# Nanobody design against 6-carboxy-5,6,7,8-tetrahydropterin synthase

The target was 6-carboxy-5,6,7,8-tetrahydropterin synthase from Thermoflavifilum.

Target sequence: MNRVRVTRVFHFEAAHALYGYDGKCRHIHGHGYELHVTLMGEPLQDPSHPKQGMVMDFGDIKQCIQQHIIEQFDHALLLCKHTPFIELADALQQHTDRIVWLDYTPTCENLVIDFARRIQSVLPAHVQLHHLTLYETPSSYASWYAEDQPA

Starting nanobody, numbered sequentially: QVQLQESGGGLVQAGGSLRLSCAASERISSLDSMGWFRQAPGREREFLAQIRLSDGRTYYAESVKDRTTISRDNAKNTVYLEMNNLNADDTGIYFCAALKRIPGRPFSLELYWGQGTQVTVSS

Predicted starting complex, target first:
Amino acid sequence: MNRVRVTRVFHFEAAHALYGYDGKCRHIHGHGYELHVTLMGEPLQDPSHPKQGMVMDFGDIKQCIQQHIIEQFDHALLLCKHTPFIELADALQQHTDRIVWLDYTPTCENLVIDFARRIQSVLPAHVQLHHLTLYETPSSYASWYAEDQPA
Amino acid sequence: QVQLQESGGGLVQAGGSLRLSCAASERISSLDSMGWFRQAPGREREFLAQIRLSDGRTYYAESVKDRTTISRDNAKNTVYLEMNNLNADDTGIYFCAALKRIPGRPFSLELYWGQGTQVTVSS
Repeated sequence: MNRVRVTRVFHFEAAHALYGYDGKCRHIHGHGYELHVTLMGEPLQDPSHPKQGMVMDFGDIKQCIQQHIIEQFDHALLLCKHTPFIELADALQQHTDRIVWLDYTPTCENLVIDFARRIQSVLPAHVQLHHLTLYETPSSYASWYAEDQPA
Repeated sequence: QVQLQESGGGLVQAGGSLRLSCAASERISSLDSMGWFRQAPGREREFLAQIRLSDGRTYYAESVKDRTTISRDNAKNTVYLEMNNLNADDTGIYFCAALKRIPGRPFSLELYWGQGTQVTVSS
């Protein structure tokens, strides 16, 4: 029995503002995000299975991440709805429908936690999310590891 | 669509308390969140408090958290704001707001406002 990690990389662009932050990130600004998704499992062994030899088909991984993360966050403005920013909703909606109102401050750390929850809710039972790494710049990233989480 | 009616405003003496009510036209359990804002003359609208209606988690502006409570009564479709130890800076129009999820767009919200209720704090 051999367990293998498979990784697929995704990109999206989003803007955000961190309400009340004491630095430049309190202003609206954008990042080109890079998301590394690492799954783990045993490659399917049934020689009659159409996906034999795979942990999860890379095309199925792509569809999952596109549907549950990328399509919703790409080209969006990310704002926490529990802040005065919510007063902007009416004005912004007259000009764009690409506003994501979140329950949390949209830091790289909180985004990667949210992404892990989304992915875990939709993975097949034989596939595990090993970890995520989300780069908000080429040199700045946050990682979520399943083994770091409470049981 | 969602209609909100505030009540409980009026004249209050400094050091006193207020209790505002906001009745919603639909079940509040079907809404994402409800909250309270206020606006003093010549100033921008200020966030005070919000309650997430799925689980009752509350959020408060730092400037008022020590003397403010938001609560709900699902049976009456009503959210309440209590604020103690009032002073002249608390004078303004108090607005109820509701956040409703847009079907098919799980991160987008519709924002609904009440007409507001005047609170005036006298010395």

All structures and binding effects here came from computation rather than experiment.

## 1. Position 52

Changing arginine 52 to histidine in CDR2 was predicted to be damaging. The arginine had formed a salt bridge with target Asp103, which a shorter, mostly neutral histidine probably could not replace. The variant had no reliable binding pose, and the starting design remained the template.

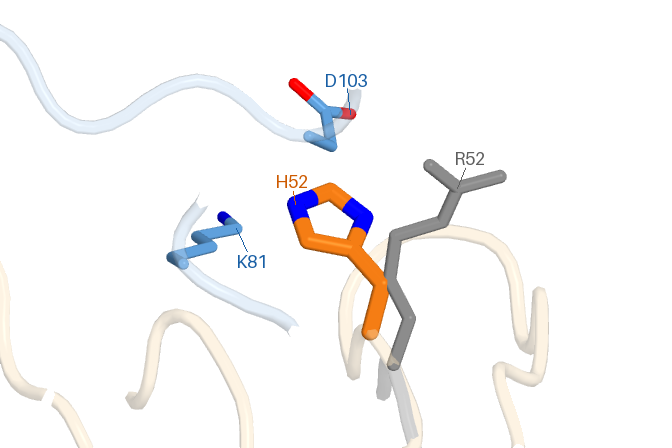
Arginine 52 to histidine near target Lys81 and Asp103, with the old side chain gray, the new one orange and target residues blue. In every panel, a dashed line is a polar contact in that particular model; the text goes by what most predictions agree on, which may be fewer bonds.

## 2. Position 105

Arginine 105 to glutamate, in CDR3, came out behind in the prediction. The arginine had paired with target Asp97, so reversing its charge likely turned attraction into repulsion. No dependable pose emerged.

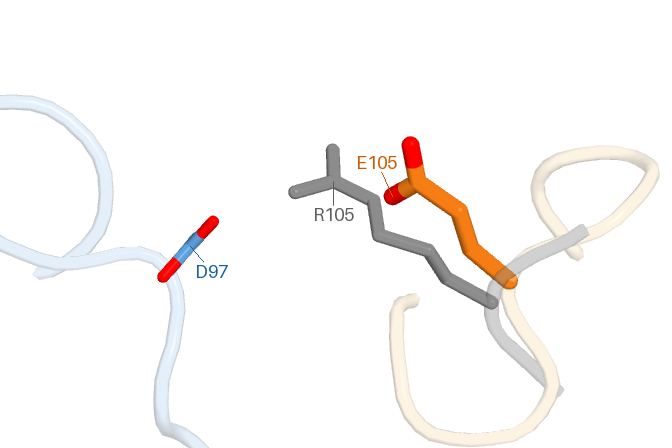
Arginine 105 to glutamate near target Asp97, overlaid on the earlier pose.

## 3. Position 108

Serine 108 to proline gave a predicted loss. This CDR3 serine had only grazed target Asp97, Ile99 and Trp101, and the variant's placement was uncertain. Such light contacts explained little, though proline may have constrained the loop unfavorably.

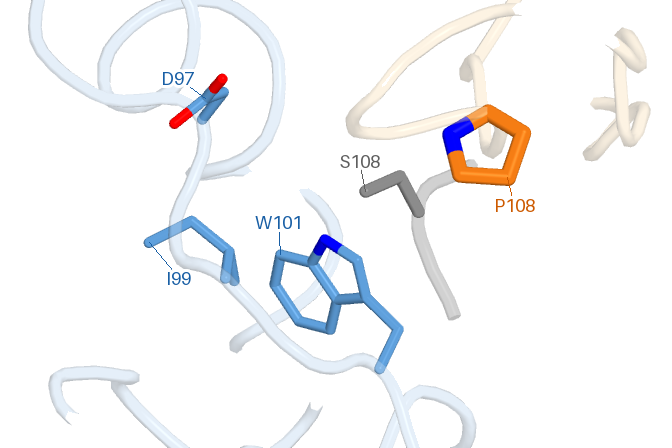
Serine 108 to proline near target Asp97, Ile99 and Trp101, overlaid on the earlier pose.

## 4. Position 111

With leucine 111 changed to tyrosine, the design fell behind in the prediction. The CDR3 leucine had rested against Ala89 on a target helix. The variant lacked a convincing pose, perhaps because the ring was too bulky there.

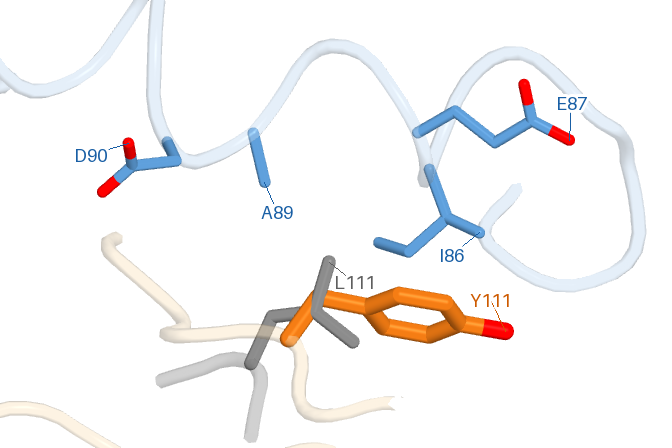
Leucine 111 to tyrosine beside target Ile86, Glu87, Ala89 and Asp90.

## 5. Positions 59 and 107

Tyrosine 59 to leucine with phenylalanine 107 to threonine was a predicted loss. In CDR2, Tyr59 had packed against and hydrogen-bonded to target His82. In CDR3, Phe107 had lain against target Gln72, Val100, Leu102 and Arg118, with a backbone-to-backbone hydrogen bond to Trp101. The variant could not be placed reliably, and neither change could be blamed alone.

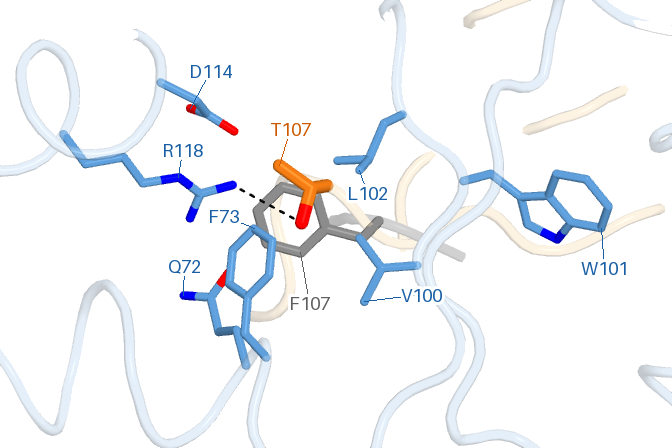
Phenylalanine 107 to threonine near target Gln72, Val100, Trp101, Leu102 and Arg118.

## 6. Position 59

On its own, tyrosine 59 to proline was predicted to be damaging and left the pose unresolved. Proline offered no aromatic face for target His82 and may also have distorted the nanobody's backbone.

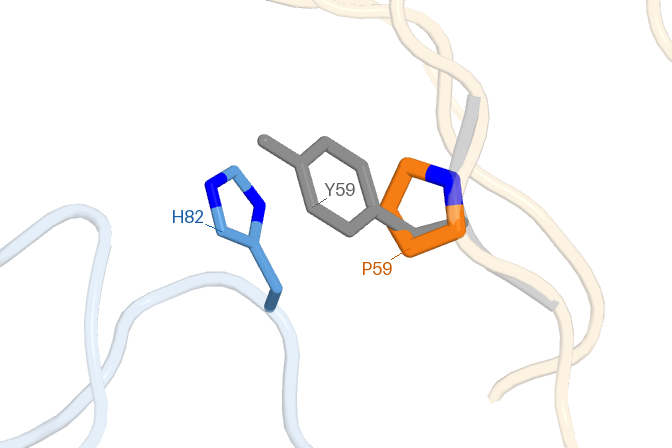
Tyrosine 59 to proline near target His82, overlaid on the earlier pose.

## 7. Positions 59 and 107

Tyrosine 59 to asparagine plus phenylalanine 107 to tyrosine came out behind in the prediction, without a trustworthy pose. The first change removed the ring against target His82, while the second added a hydroxyl near target Val100 and Leu102. Either could have been responsible.

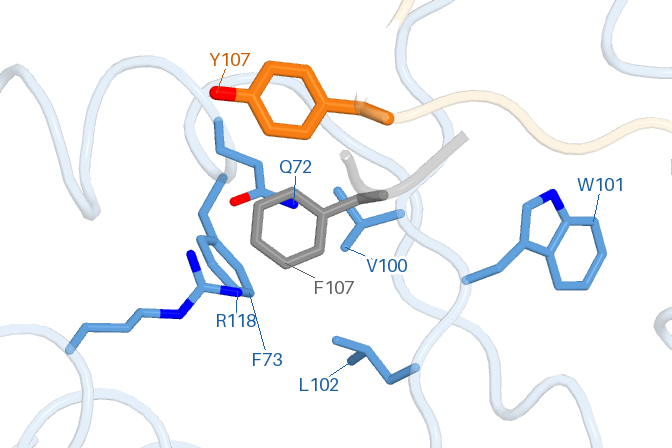
Phenylalanine 107 to tyrosine near target Gln72, Val100, Trp101, Leu102 and Arg118.

## 8. Positions 99 and 108

A predicted loss followed leucine 99 to proline with serine 108 to threonine. Leu99 in CDR3 had made a hydrophobic contact with target Ile86, whereas the serine had hardly engaged. Proline may have disturbed that packing, but the pose was uncertain and the changes were not separated.

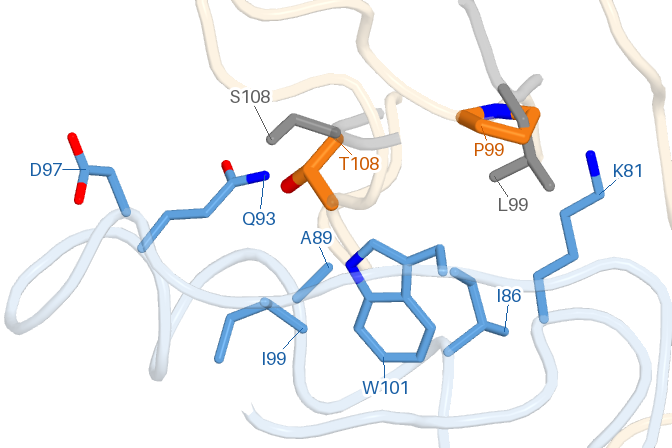
Leucine 99 to proline and serine 108 to threonine near target Ile86, Asp97 and Trp101, overlaid on the earlier pose.

## 9. Positions 103 and 107

Proline 103 to lysine with phenylalanine 107 to leucine was predicted to be damaging. The CDR3 proline had made no lasting target contact but may have shaped the loop, while the phenylalanine had packed broadly. With no credible pose, the cause stayed open.

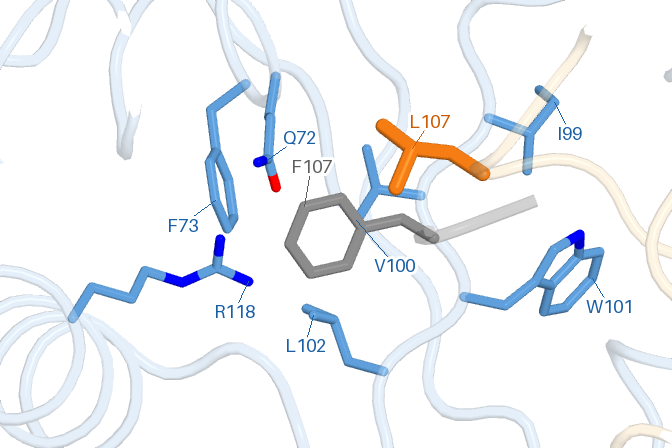
Phenylalanine 107 to leucine near target Gln72, Val100, Trp101 and Leu102.

## 10. Position 59

Tyrosine 59 to tryptophan was predicted to be tolerated, about level with the template, which stayed unchanged. Tryptophan still packed against target His82 but lost the hydrogen bond. Given the losses with leucine, proline and asparagine, an aromatic ring seemed more important than the hydroxyl.

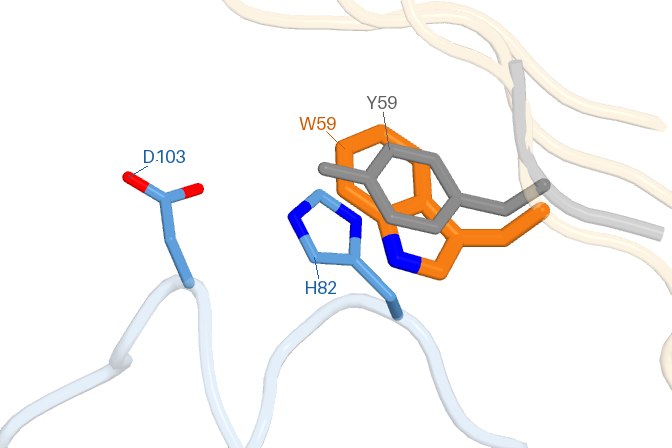
Tyrosine 59 to tryptophan beside target His82 and Asp103.

## 11. Position 107

Phenylalanine 107 to asparagine came out ahead in the prediction and became the template. Asparagine touched only target Val100, giving up the wider packing and the backbone bond to Trp101, so the contacts did not explain the gain. The ring was evidently dispensable, and the earlier losses involving this position may have come from the accompanying changes.

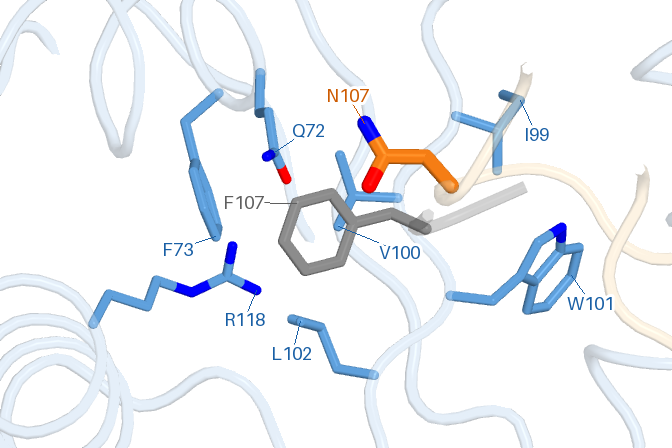
Phenylalanine 107 to asparagine near target Val100, Trp101 and Leu102.

## 12. Position 111

Leucine 111 to proline was a predicted gain and was carried forward. In the template, leucine had merely brushed target Ile86 and Asp90, whereas proline sat against Ala89 and Asp90. Its compact ring probably suited the helix surface better than leucine or tyrosine.

Elsewhere, nanobody Glu44 gained packing and a hydrogen bond with target Tyr19, and nanobody Arg101 moved away from the like-charged target Lys81. Nanobody Tyr59 replaced Arg52 in packing against target Asp103, and framework Phe47 lost contact with target Pro84.

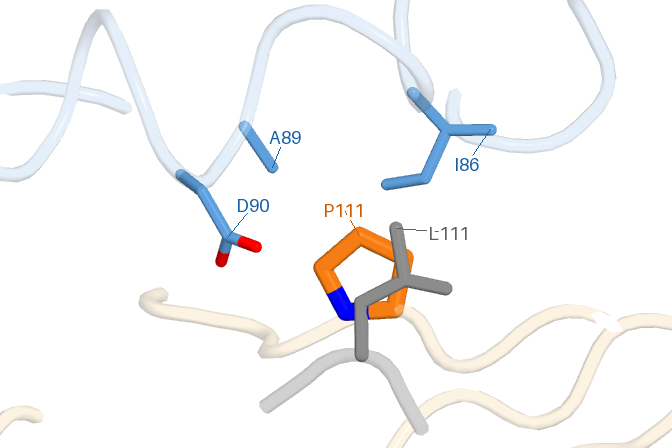
Leucine 111 to proline beside target Ile86, Ala89 and Asp90.

## 13. Positions 50 and 108

Glutamine 50 to asparagine with serine 108 to histidine was predicted to be advantageous, giving a new template. In CDR2, the shorter amide kept its packing and hydrogen bond with target His82. Histidine settled against target Gln93, which serine had only skimmed. That contact may have helped, although neither change was tested alone.

Nanobody Phe47 also met target Thr83, while nanobody Arg101 returned near target Lys81. The nanobody's Glu44 and Asn107 lost their contacts with target Tyr19 and Val100, respectively.

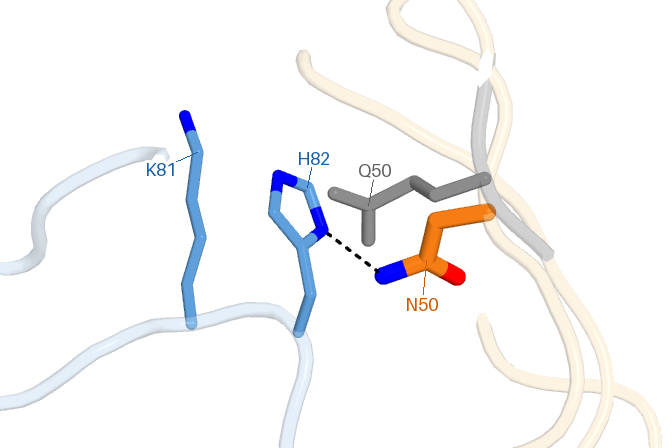
Glutamine 50 to asparagine beside target Lys81 and His82.

## 14. Position 32

Aspartate 32 to tyrosine, in CDR1, produced a large predicted loss, and no reliable pose remained. Aspartate had formed a salt bridge with target Lys81. A bulky neutral ring could not supply that charge, which probably mattered all the more with nanobody Arg101 near the same lysine.

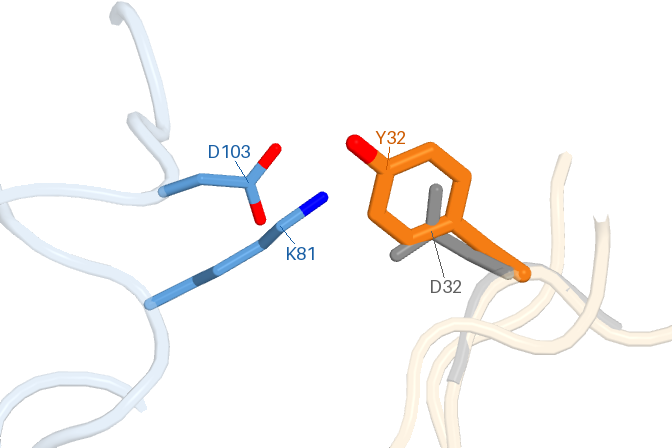
Aspartate 32 to tyrosine near target Lys81 and Asp103, overlaid on the earlier pose.

## 15. Positions 59 and 109

Tyrosine 59 to phenylalanine with leucine 109 to isoleucine came out about even in the prediction and was not kept. Phenylalanine preserved the template's packing against target His82 and Asp103, again suggesting that a ring sufficed. In CDR3, isoleucine traded target Lys81 for Ile86 and Ala89, retaining Trp101 and the backbone hydrogen bond to Gln93. Framework Arg45 and Phe47 lost touch with target Glu87 and Thr83, respectively.

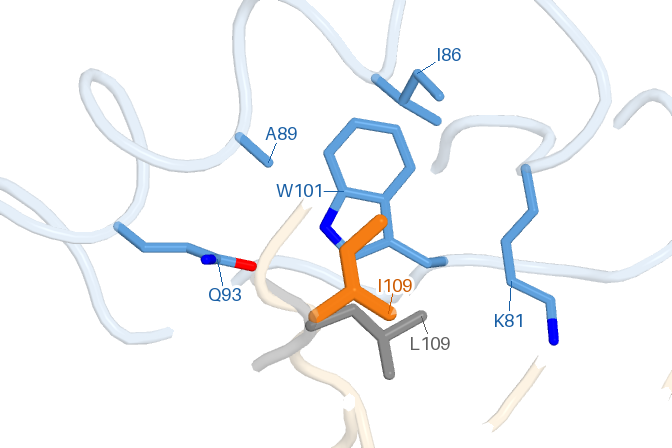
Leucine 109 to isoleucine among target Lys81, Ile86, Ala89, Gln93 and Trp101.

## 16. Positions 109 and 110

Leucine 109 to isoleucine with glutamate 110 to serine was neutral in the prediction, so the template stood. Isoleucine kept leucine's contacts and added target Ile86. Serine hydrogen-bonded to target Asp90, where glutamate had made no stable contact.

Nanobody Glu44 regained its bond to target Tyr19, and nanobody Arg101 left target Lys81. These benefits may have been offset as the nanobody lost Asn50's hydrogen bond to target His82 and Phe47's contact with target Thr83.

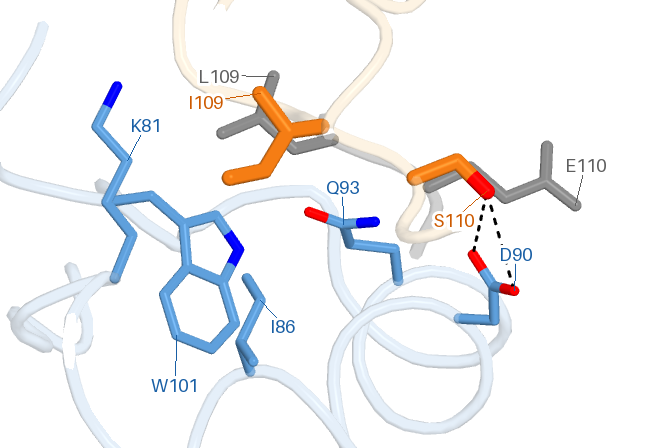
Leucine 109 to isoleucine and glutamate 110 to serine near target Ile86, Asp90 and Trp101.

## 17. Position 110

Glutamate 110 to threonine was predicted to be tolerated, with no clear gain, and was not adopted. Unlike the unengaged glutamate, threonine lightly touched target Asp90, and nanobody His108 gained a hydrogen bond to the backbone of target Asp97. Neither contact appeared to count for much.

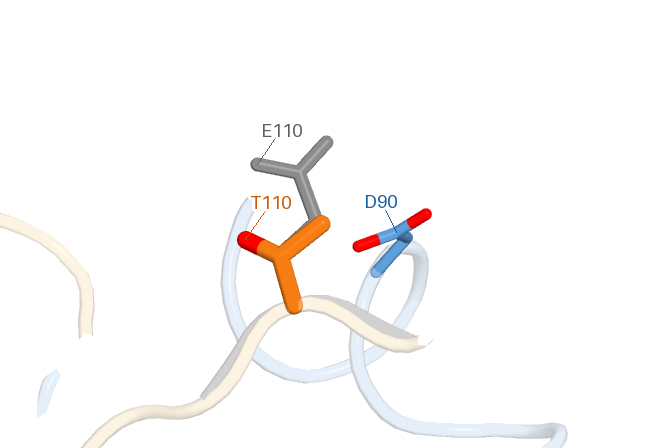
Glutamate 110 to threonine beside target Asp90.

## The resulting design

The template from step 13 was the best overall, carrying Asn50, Asn107, His108 and Pro111. It came out far ahead of the start in the prediction, with a moderately confident interface.

Final sequence: QVQLQESGGGLVQAGGSLRLSCAASERISSLDSMGWFRQAPGREREFLANIRLSDGRTYYAESVKDRTTISRDNAKNTVYLEMNNLNADDTGIYFCAALKRIPGRPNHLEPYWGQGTQVTVSS

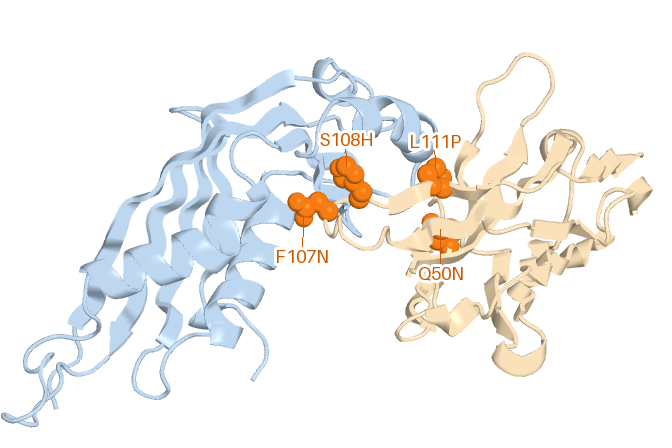
The final complex, with the target pale blue, the nanobody pale orange and changed side chains as orange spheres.

## What the predictions favored

The predictions favored keeping the nanobody's salt bridges: Asp32 to target Lys81, Arg52 to target Asp103, and Arg105 to target Asp97. Target His82 was well served by an aromatic ring at nanobody position 59 and an amide at 50.

Around the target's helix, the modelled nanobody placed Phe37, Leu99 and Trp113 against Ile86, Phe47 against the preceding Pro84, and Arg45 against Glu87. Compact Pro111 suited target Ala89 and Asp90, while His108 met target Gln93. Nanobody position 109 accepted leucine or isoleucine against target Trp101. Asparagine was preferred to phenylalanine at 107, despite ending without a target contact, and small polar residues at 110 brought no clear benefit.

The predictions argued against removing or reversing the paired charges, placing tyrosine at nanobody position 111, or putting proline at 59 or 108. Other non-aromatic residues at 59 and proline at 99 were also suspect, though tested only alongside other changes.